Scientist: The target is a DUF3052 domain-containing protein from a Flavobacteriaceae bacterium.

Target sequence: MTKRSSTTPLYKKLGITNDSNILVLNSPKSYIDFFSDFPVNVNIHITENRRQFEFIHVFVQTTEELEMFFKIAKKSLNNKGLLWISWPKKTSKIVSELDKFMILKYGLANGLVDTKVVSVDENWSGHKFVVRLCDRG

Starting minibinder: SNEKYLQMLREFLEILAKEAGKMTPEEIASQIEGFMKEMAEEMREDEEEARKAAEAAGIKVSSQ

Backbone model:
Amino acid sequence: MTKRSSTTPLYKKLGITNDSNILVLNSPKSYIDFFSDFPVNVNIHITENRRQFEFIHVFVQTTEELEMFFKIAKKSLNNKGLLWISWPKKTSKIVSELDKFMILKYGLANGLVDTKVVSVDENWSGHKFVVRLCDRG
Amino acid sequence: SNEKYLQMLREFLEILAKEAGKMTPEEIASQIEGFMKEMAEEMREDEEEARKAAEAAGIKVSSQ
Repeated sequence: MTKRSSTTPLYKKLGITNDSNILVLNSPKSYIDFFSDFPVNVNIHITENRRQFEFIHVFVQTTEELEMFFKIAKKSLNNKGLLWISWPKKTSKIVSELDKFMILKYGLANGLVDTKVVSVDENWSGHKFVVRLCDRG
Repeated sequence: SNEKYLQMLREFLEILAKEAGKMTPEEIASQIEGFMKEMAEEMREDEEEARKAAEAAGIKVSSQ
């Protein structure tokens, strides 16, 4: 996939900010390698712990991975945080049973609301989820 | 086909109906809008894929 120098940088599309701690689960490669530009002082955690995160990005290829990593991510998600769930594009070489509607329906059925879909790179799309207003508190 | 899209819509509405009591009207509207946007994009992608498949099967679109 060709990167466009005049378009919104990926980190901005995802909502990653300077001086943050983020959780990244099951990434297919080093997370930083998705980005041509990346915020400063970001601590990338690759395993959950007892802390809550304001930004979580999960990569999944199967329903089993979706169920497993969603559970971990939701438990770790701050009430005002962002959860991105990424799955392989139809055009990628990665074979997957997942599509954007399965991801959308899963998040909605499990207590979150979807706000947008973006292209992460040539192989991965991402759904953005947030906590429902009634559940914040 | 239209059956594919109708089934996708039906499944979405069933889940939305189950969850609607836990959502604000604005959240419900946003979910419907988002789903419809993604469905429209899926339809356009399916049409483009069908066009490319027809071209690959030897149905001539243009010559250069």

Colleague: All structures and binding effects here are computed predictions, not measurements.

Scientist: The first variant is E19Q with E41P. Binder Glu19 touches target Ala109 and forms a salt bridge with Arg132, while binder Glu41 grazes target Lys100. What happens?

Colleague: Computed binding goes down. Gln19 hydrogen-bonds to the target's Arg132 and Ala109 backbone, and Pro41 makes no lasting contact. Losing the charge pair could hurt, as could putting proline in a helix.

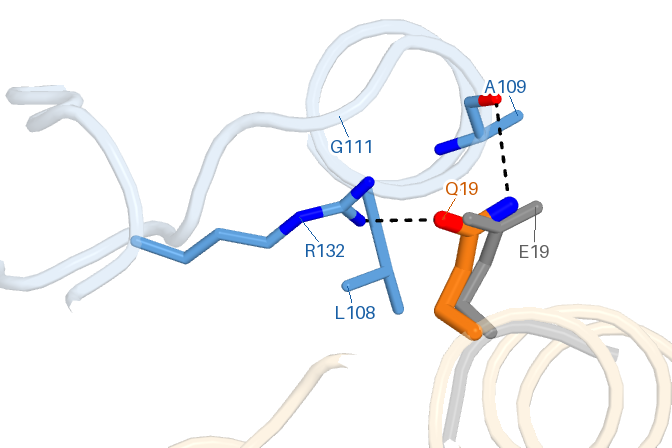
E19Q, with the old side chain gray, the new one orange, and target Leu108, Ala109 and Arg132 blue. These views use one predicted model apiece and draw its polar contacts as dashes; some don't hold up in repeat predictions, and the text doesn't count them.

Scientist: What about Q31N with E42D, in the binder's second helix? Gln31 meets target Leu108 and Val113 and hydrogen-bonds to the Asp114 backbone. Glu42 pairs with target Lys90 and touches Phe101.

Colleague: The pair is predicted to be deleterious. The hydrogen bond and salt bridge survive, but the shorter Asn31 misses target Leu108 and Val113, which may be the cost.

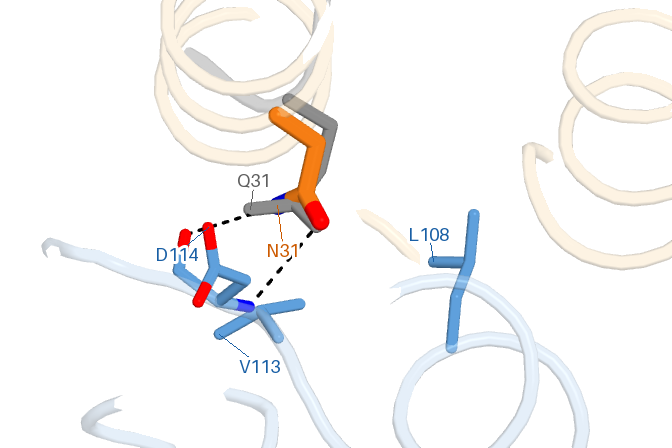
Q31N beside target Leu108, Val113 and Asp114.

Scientist: And I15E with E42N? Besides changing Lys90's partner, this replaces first-helix Ile15, which rests against target Lys105, Leu108 and Ala109.

Colleague: Computed binding goes down sharply, and no reliable bound arrangement emerges. A charge against that nonpolar patch is a plausible cause, though either swap could contribute.

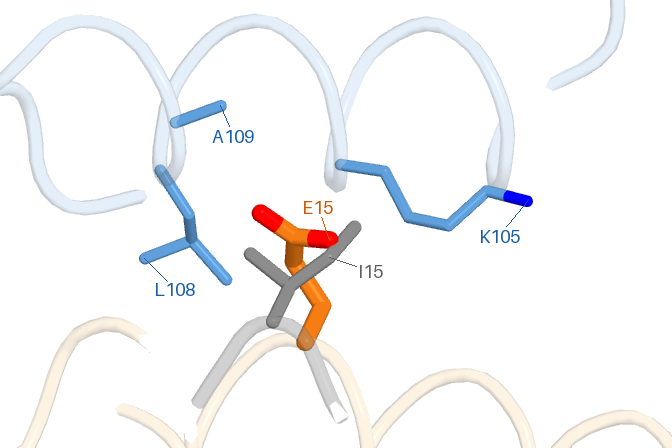
I15E near target Lys105, Leu108 and Ala109.

Scientist: Next is E27S. Glu27, early in the second helix, lies against target Arg132 and Leu133 and hydrogen-bonds to the latter's backbone.

Colleague: That is predicted to be strongly deleterious, leaving the binder's placement uncertain. Serine is probably too short to keep those contacts.

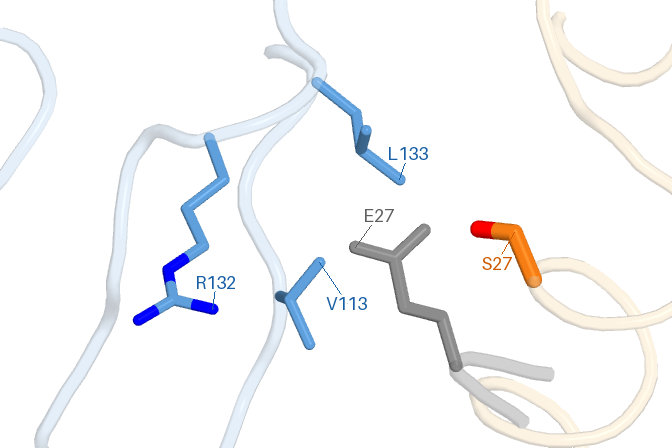
E27S with target Val113, Arg132 and Leu133.

Scientist: How does Q31M fare, replacing the glutamine bonded to the target's Asp114 backbone?

Colleague: Computed binding falls steeply, with no dependable pose. Methionine is similar in size but lacks the amide, suggesting that the hydrogen bond matters.

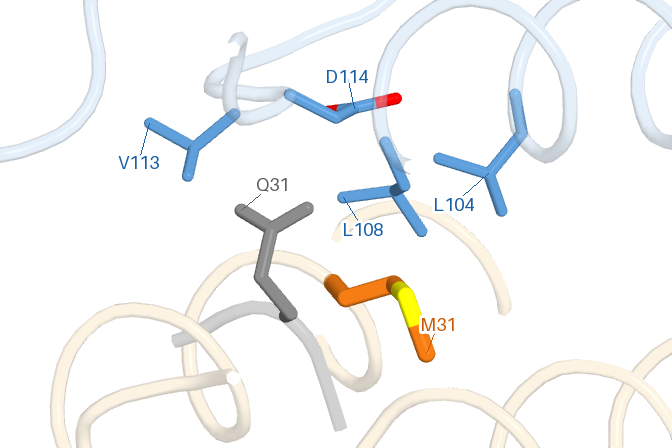
Q31M among target Leu104, Leu108, Val113 and Asp114.

Scientist: E38D shortens second-helix Glu38, which touches target Lys100, Phe101 and Val117, with a salt bridge and a backbone hydrogen bond to that lysine.

Colleague: It is predicted to be deleterious. Asp38 still touches Lys100 and Phe101 but loses both polar links and the Val117 contact, presumably for lack of reach.

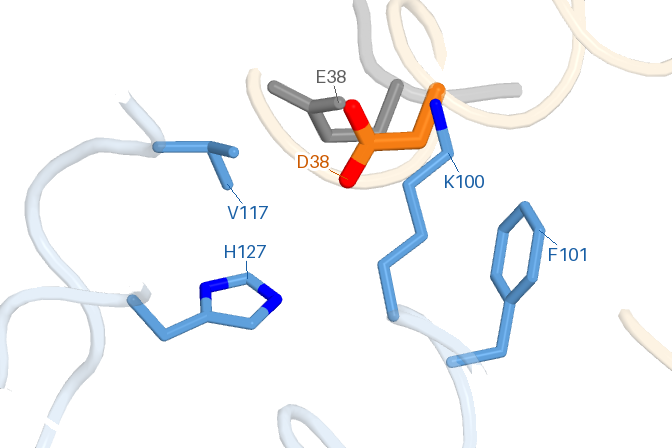
E38D beside target Lys100, Phe101 and Val117.

Scientist: What of I15M with M23W? Ile15 sits on the target helix around Leu108, and Met23, in the binder's loop, touches target Leu108 and Arg132.

Colleague: Computed binding goes far down. The binder cannot be placed with confidence, so contacts offer no explanation, although tryptophan may be too bulky.

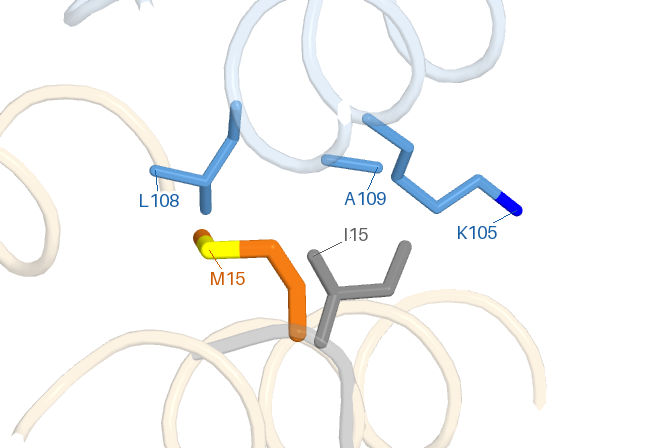
I15M laid onto the earlier design's pose, with target Lys105, Leu108 and Ala109.

Scientist: Suppose Q31M comes with E42Q, changing the partners of target Asp114 and Lys90 together?

Colleague: The prediction is strongly deleterious, with no trustworthy pose. Q31M alone does the same, so this says little about E42Q.

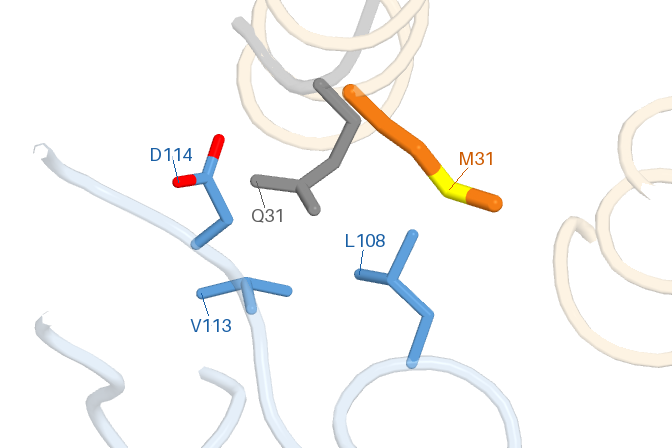
Q31M near target Leu108, Val113 and Asp114.

Scientist: And L16E? Leu16, in the first helix, leans on target Leu108.

Colleague: Computed binding drops heavily, and the complex is left ill-defined. A carboxylate likely pays too much to shed water beside a leucine.

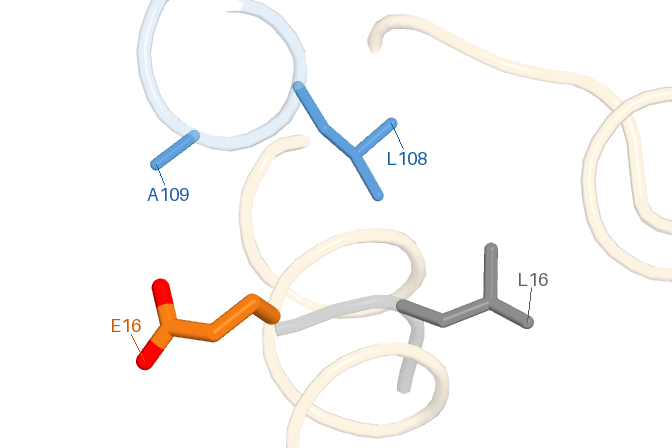
L16E laid onto the earlier design's pose, with target Leu108 and Ala109.

Scientist: E38V replaces the glutamate that pairs with target Lys100 and touches Phe101 and Val117. What is the result?

Colleague: Computed binding goes up, and this replaces the starting sequence as the working design. Val38 nestles against target Lys100, Phe101 and Leu104, while binder Glu11 and Phe12 also reach Phe101. Nonpolar packing here apparently outweighs the lost salt bridge.

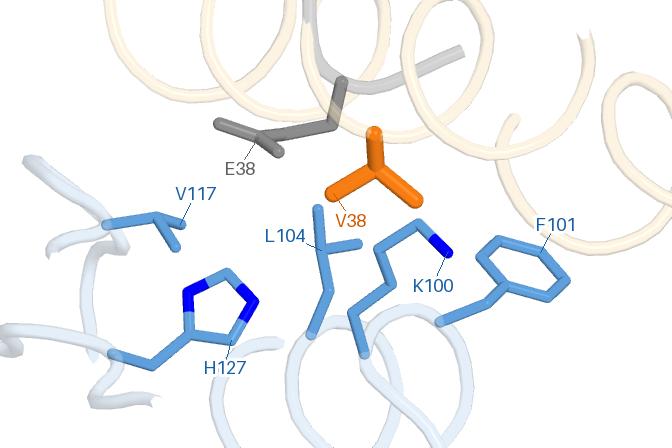
E38V with target Lys100, Phe101, Leu104 and Val117.

Scientist: Now S30L with V38L. Second-helix Ser30 hydrogen-bonds to the target's Asp114 backbone, and Val38 has the packing you just described.

Colleague: Together they are predicted to be neutral, so neither is kept. Leu38 has the same partners as valine, and Leu30 only brushes Asp114. Position 38 seems to accept either aliphatic residue, unless the swaps offset each other.

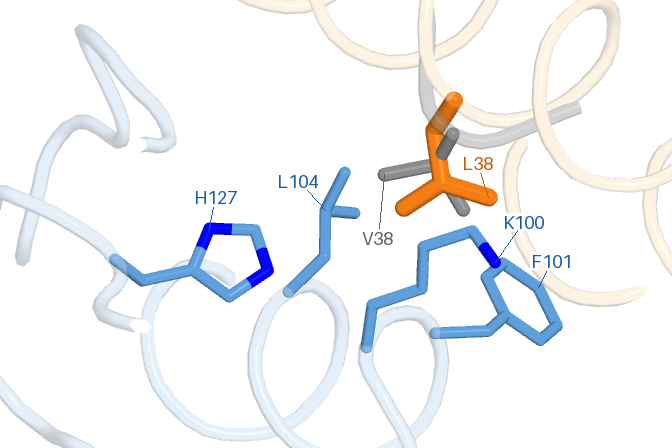
V38L beside target Lys100, Phe101 and Leu104.

Scientist: How about V38K with E41Q? Both old residues touch target Lys100, and Val38 also covers Phe101 and Leu104.

Colleague: Computed binding goes down a long way. Lys38 gains a salt bridge to target Asp114 but leaves Leu104, and Gln41 hardly reaches Lys100. Binder Glu11 and Phe12 also lose Phe101, so weaker nonpolar packing may be responsible.

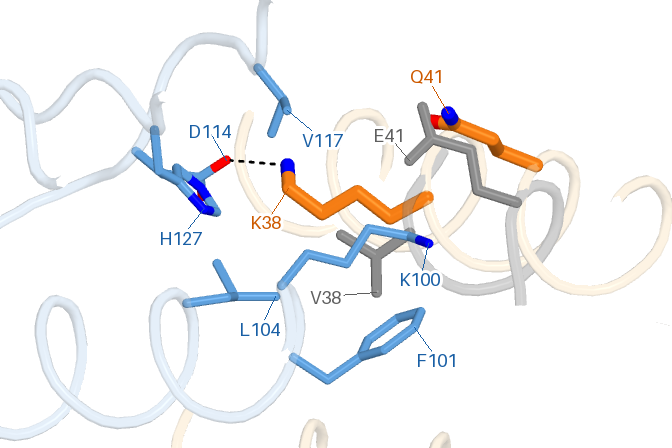
V38K and E41Q with target Lys100, Phe101, Leu104 and Asp114.

Scientist: Then G34L with E42T, both in the second helix. Gly34 scarcely meets target Leu104 and Asp114, while Glu42 now pairs with target Lys90 and Lys100.

Colleague: This variant is predicted to be beneficial, and both swaps join the working design. Leu34 lies against target Leu104, Asp114, Thr115 and Lys116, while Thr42 gives up the salt bridges and just skims Lys100. Leucine plausibly fills space that glycine leaves empty, but neither swap is tested alone.

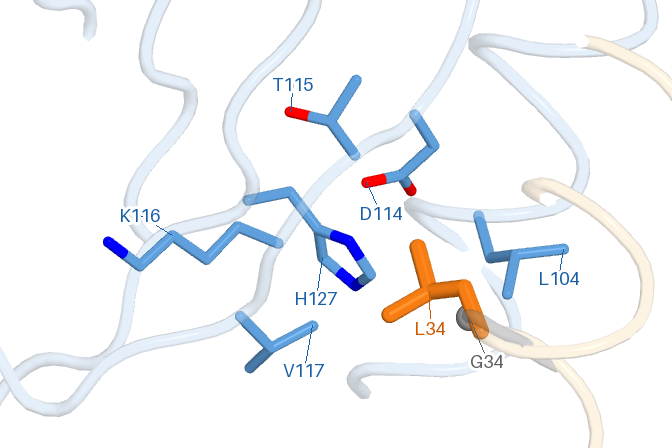
G34L among target Leu104, Asp114, Thr115 and Lys116.

Scientist: What does E19R do? Binder Glu19 currently touches target Leu108 and pairs with Arg132.

Colleague: It is predicted to be strongly deleterious. Arg19 makes only glancing contact with target Leu108 and Gly111, and binder Met23 loses Arg132. Repulsion between the arginines probably replaces the earlier attraction.

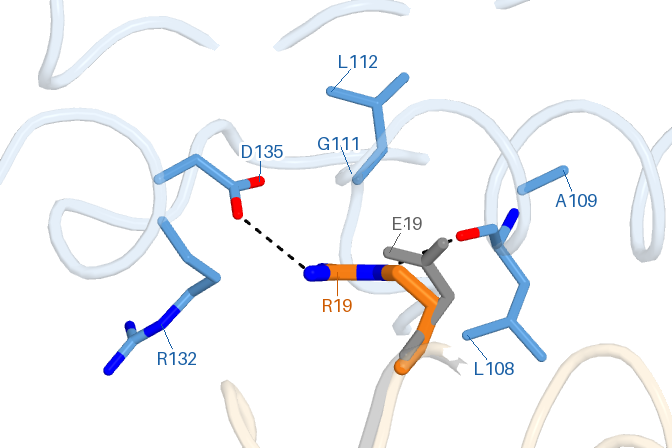
E19R near target Leu108, Gly111 and Arg132.

Scientist: And E27K with Q31L? Binder Glu27 and Gln31 hydrogen-bond to the target backbone at Leu133 and Asp114, respectively.

Colleague: Computed binding goes down sharply. Both bonds vanish, with Lys27 keeping only target Val113 and Leu31 sitting loosely. Neither new side chain can accept a hydrogen bond, and target Arg132 may repel the lysine.

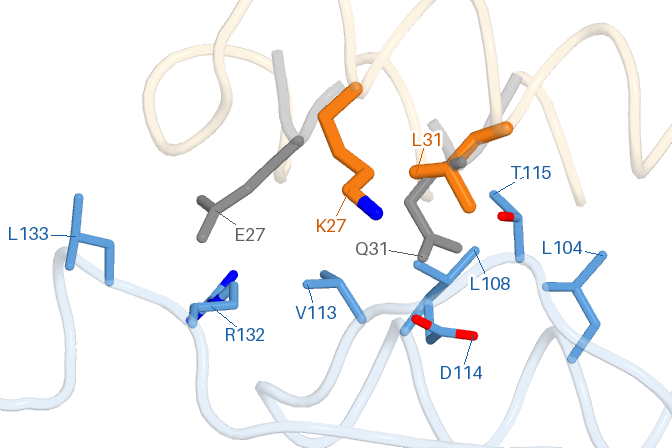
Q31L and E27K with target Val113, Asp114, Arg132 and Leu133.

Scientist: Consider M8L with V38D. First-helix Met8 touches target Phe101, and Val38 spans the target's Lys100, Phe101 and Leu104.

Colleague: The predicted effect is strongly deleterious. Leu8 keeps Phe101, but binder Glu11 and Phe12 lose it. Asp38 gains a backbone hydrogen bond to Lys100 and leaves Leu104. Charge at 38 is a likely cause, though M8L may contribute.

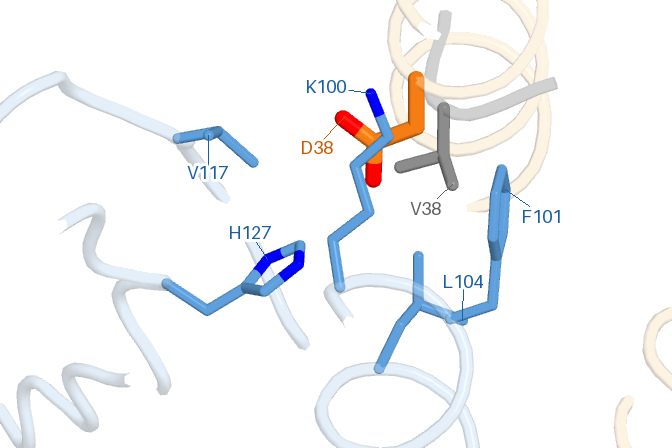
V38D beside target Lys100, Phe101 and Leu104.

Scientist: What about V38R alone, replacing that valine against target Phe101 and Leu104?

Colleague: There is a large fall in computed binding. Arg38 pairs with target Asp114 and touches Lys100, Leu104, Lys116 and Val117, but misses Phe101. Binder Leu16 and Glu19 also lose target Leu108. The extra contacts seemingly cannot repay the disturbed nonpolar packing.

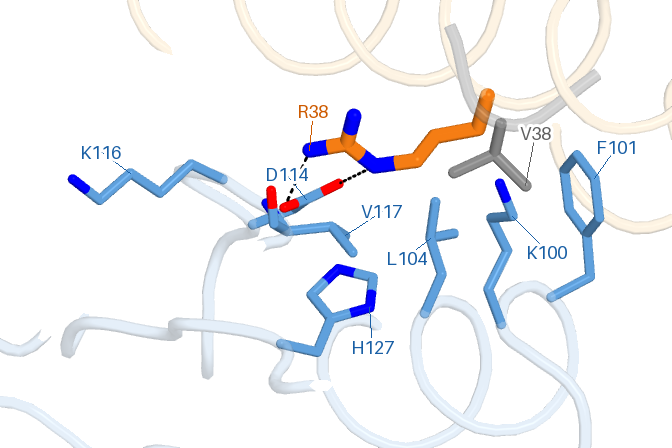
V38R with target Lys100, Phe101, Leu104 and Asp114.

Scientist: And M8F with E19A, changing the methionine on target Phe101 and the glutamate paired with target Arg132?

Colleague: They are predicted to be highly deleterious. Phe8 touches Phe101 while binder Glu11 and Phe12 lose it, and Ala19 hardly reaches Arg132. The missing salt bridge and crowding by the new ring could both matter.

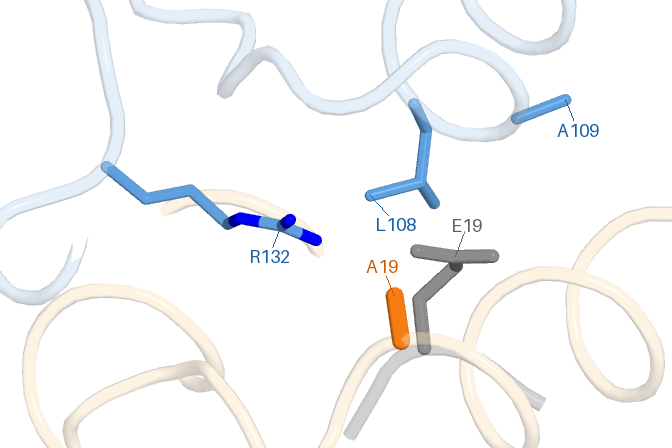
E19A near target Leu108, Ala109 and Arg132.

Scientist: How does I15A with E19S fare? Ile15 covers target Lys105, Leu108 and Ala109, next to Glu19's salt bridge with target Arg132.

Colleague: Computed binding goes down. Ala15 keeps only Leu108, and Ser19 trades the salt bridge for a hydrogen bond to that leucine's backbone, perhaps partly making up for the smaller side chains.

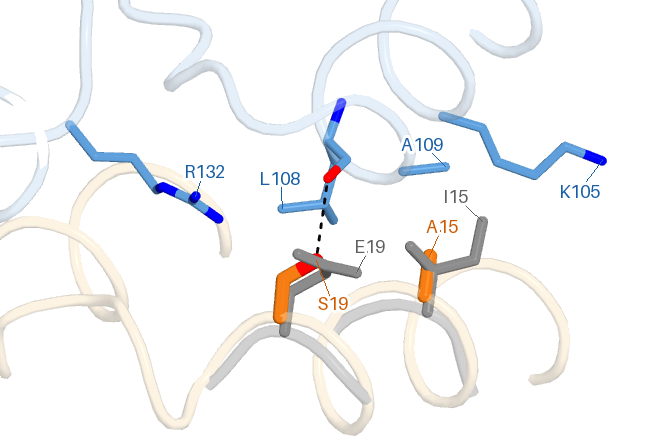
E19S and I15A with target Lys105, Leu108, Ala109 and Arg132.

Scientist: Which design comes out best overall?

Colleague: The working design carrying G34L, E38V and E42T. Its computed binding is far better than the start's, and its interface is confidently predicted.

Its sequence: SNEKYLQMLREFLEILAKEAGKMTPEEIASQIELFMKVMAETMREDEEEARKAAEAAGIKVSSQ

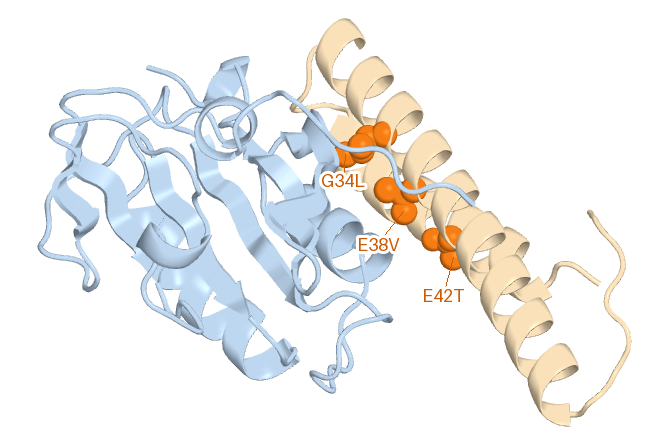
The whole final complex, with the target pale blue, the binder pale orange and the changed side chains as orange spheres.

Scientist: So what does this target want from a binder?

Colleague: The predictions favor nonpolar cover for the target's Phe101, Leu104 and Leu108, supplied here by binder Met8, Phe12, Ile15, Leu16, Met23, Leu34, Phe35 and Val38. The clearest evidence is for valine at 38, where leucine also seems tolerated. Leucine at 34 is favored in company with threonine at 42.

Around that patch, they favor polar side chains with enough reach: binder Glu19 to pair with target Arg132, and binder Glu27 and Gln31 to hydrogen-bond to the target backbone at Leu133 and Asp114.

They argue against shortening those three, reversing either glutamate's charge or making 31 nonpolar, although some of that evidence comes from paired swaps. They also disfavor an acid at binder position 16, probably at 15 too, and charged side chains at 38, even ones that form a salt bridge.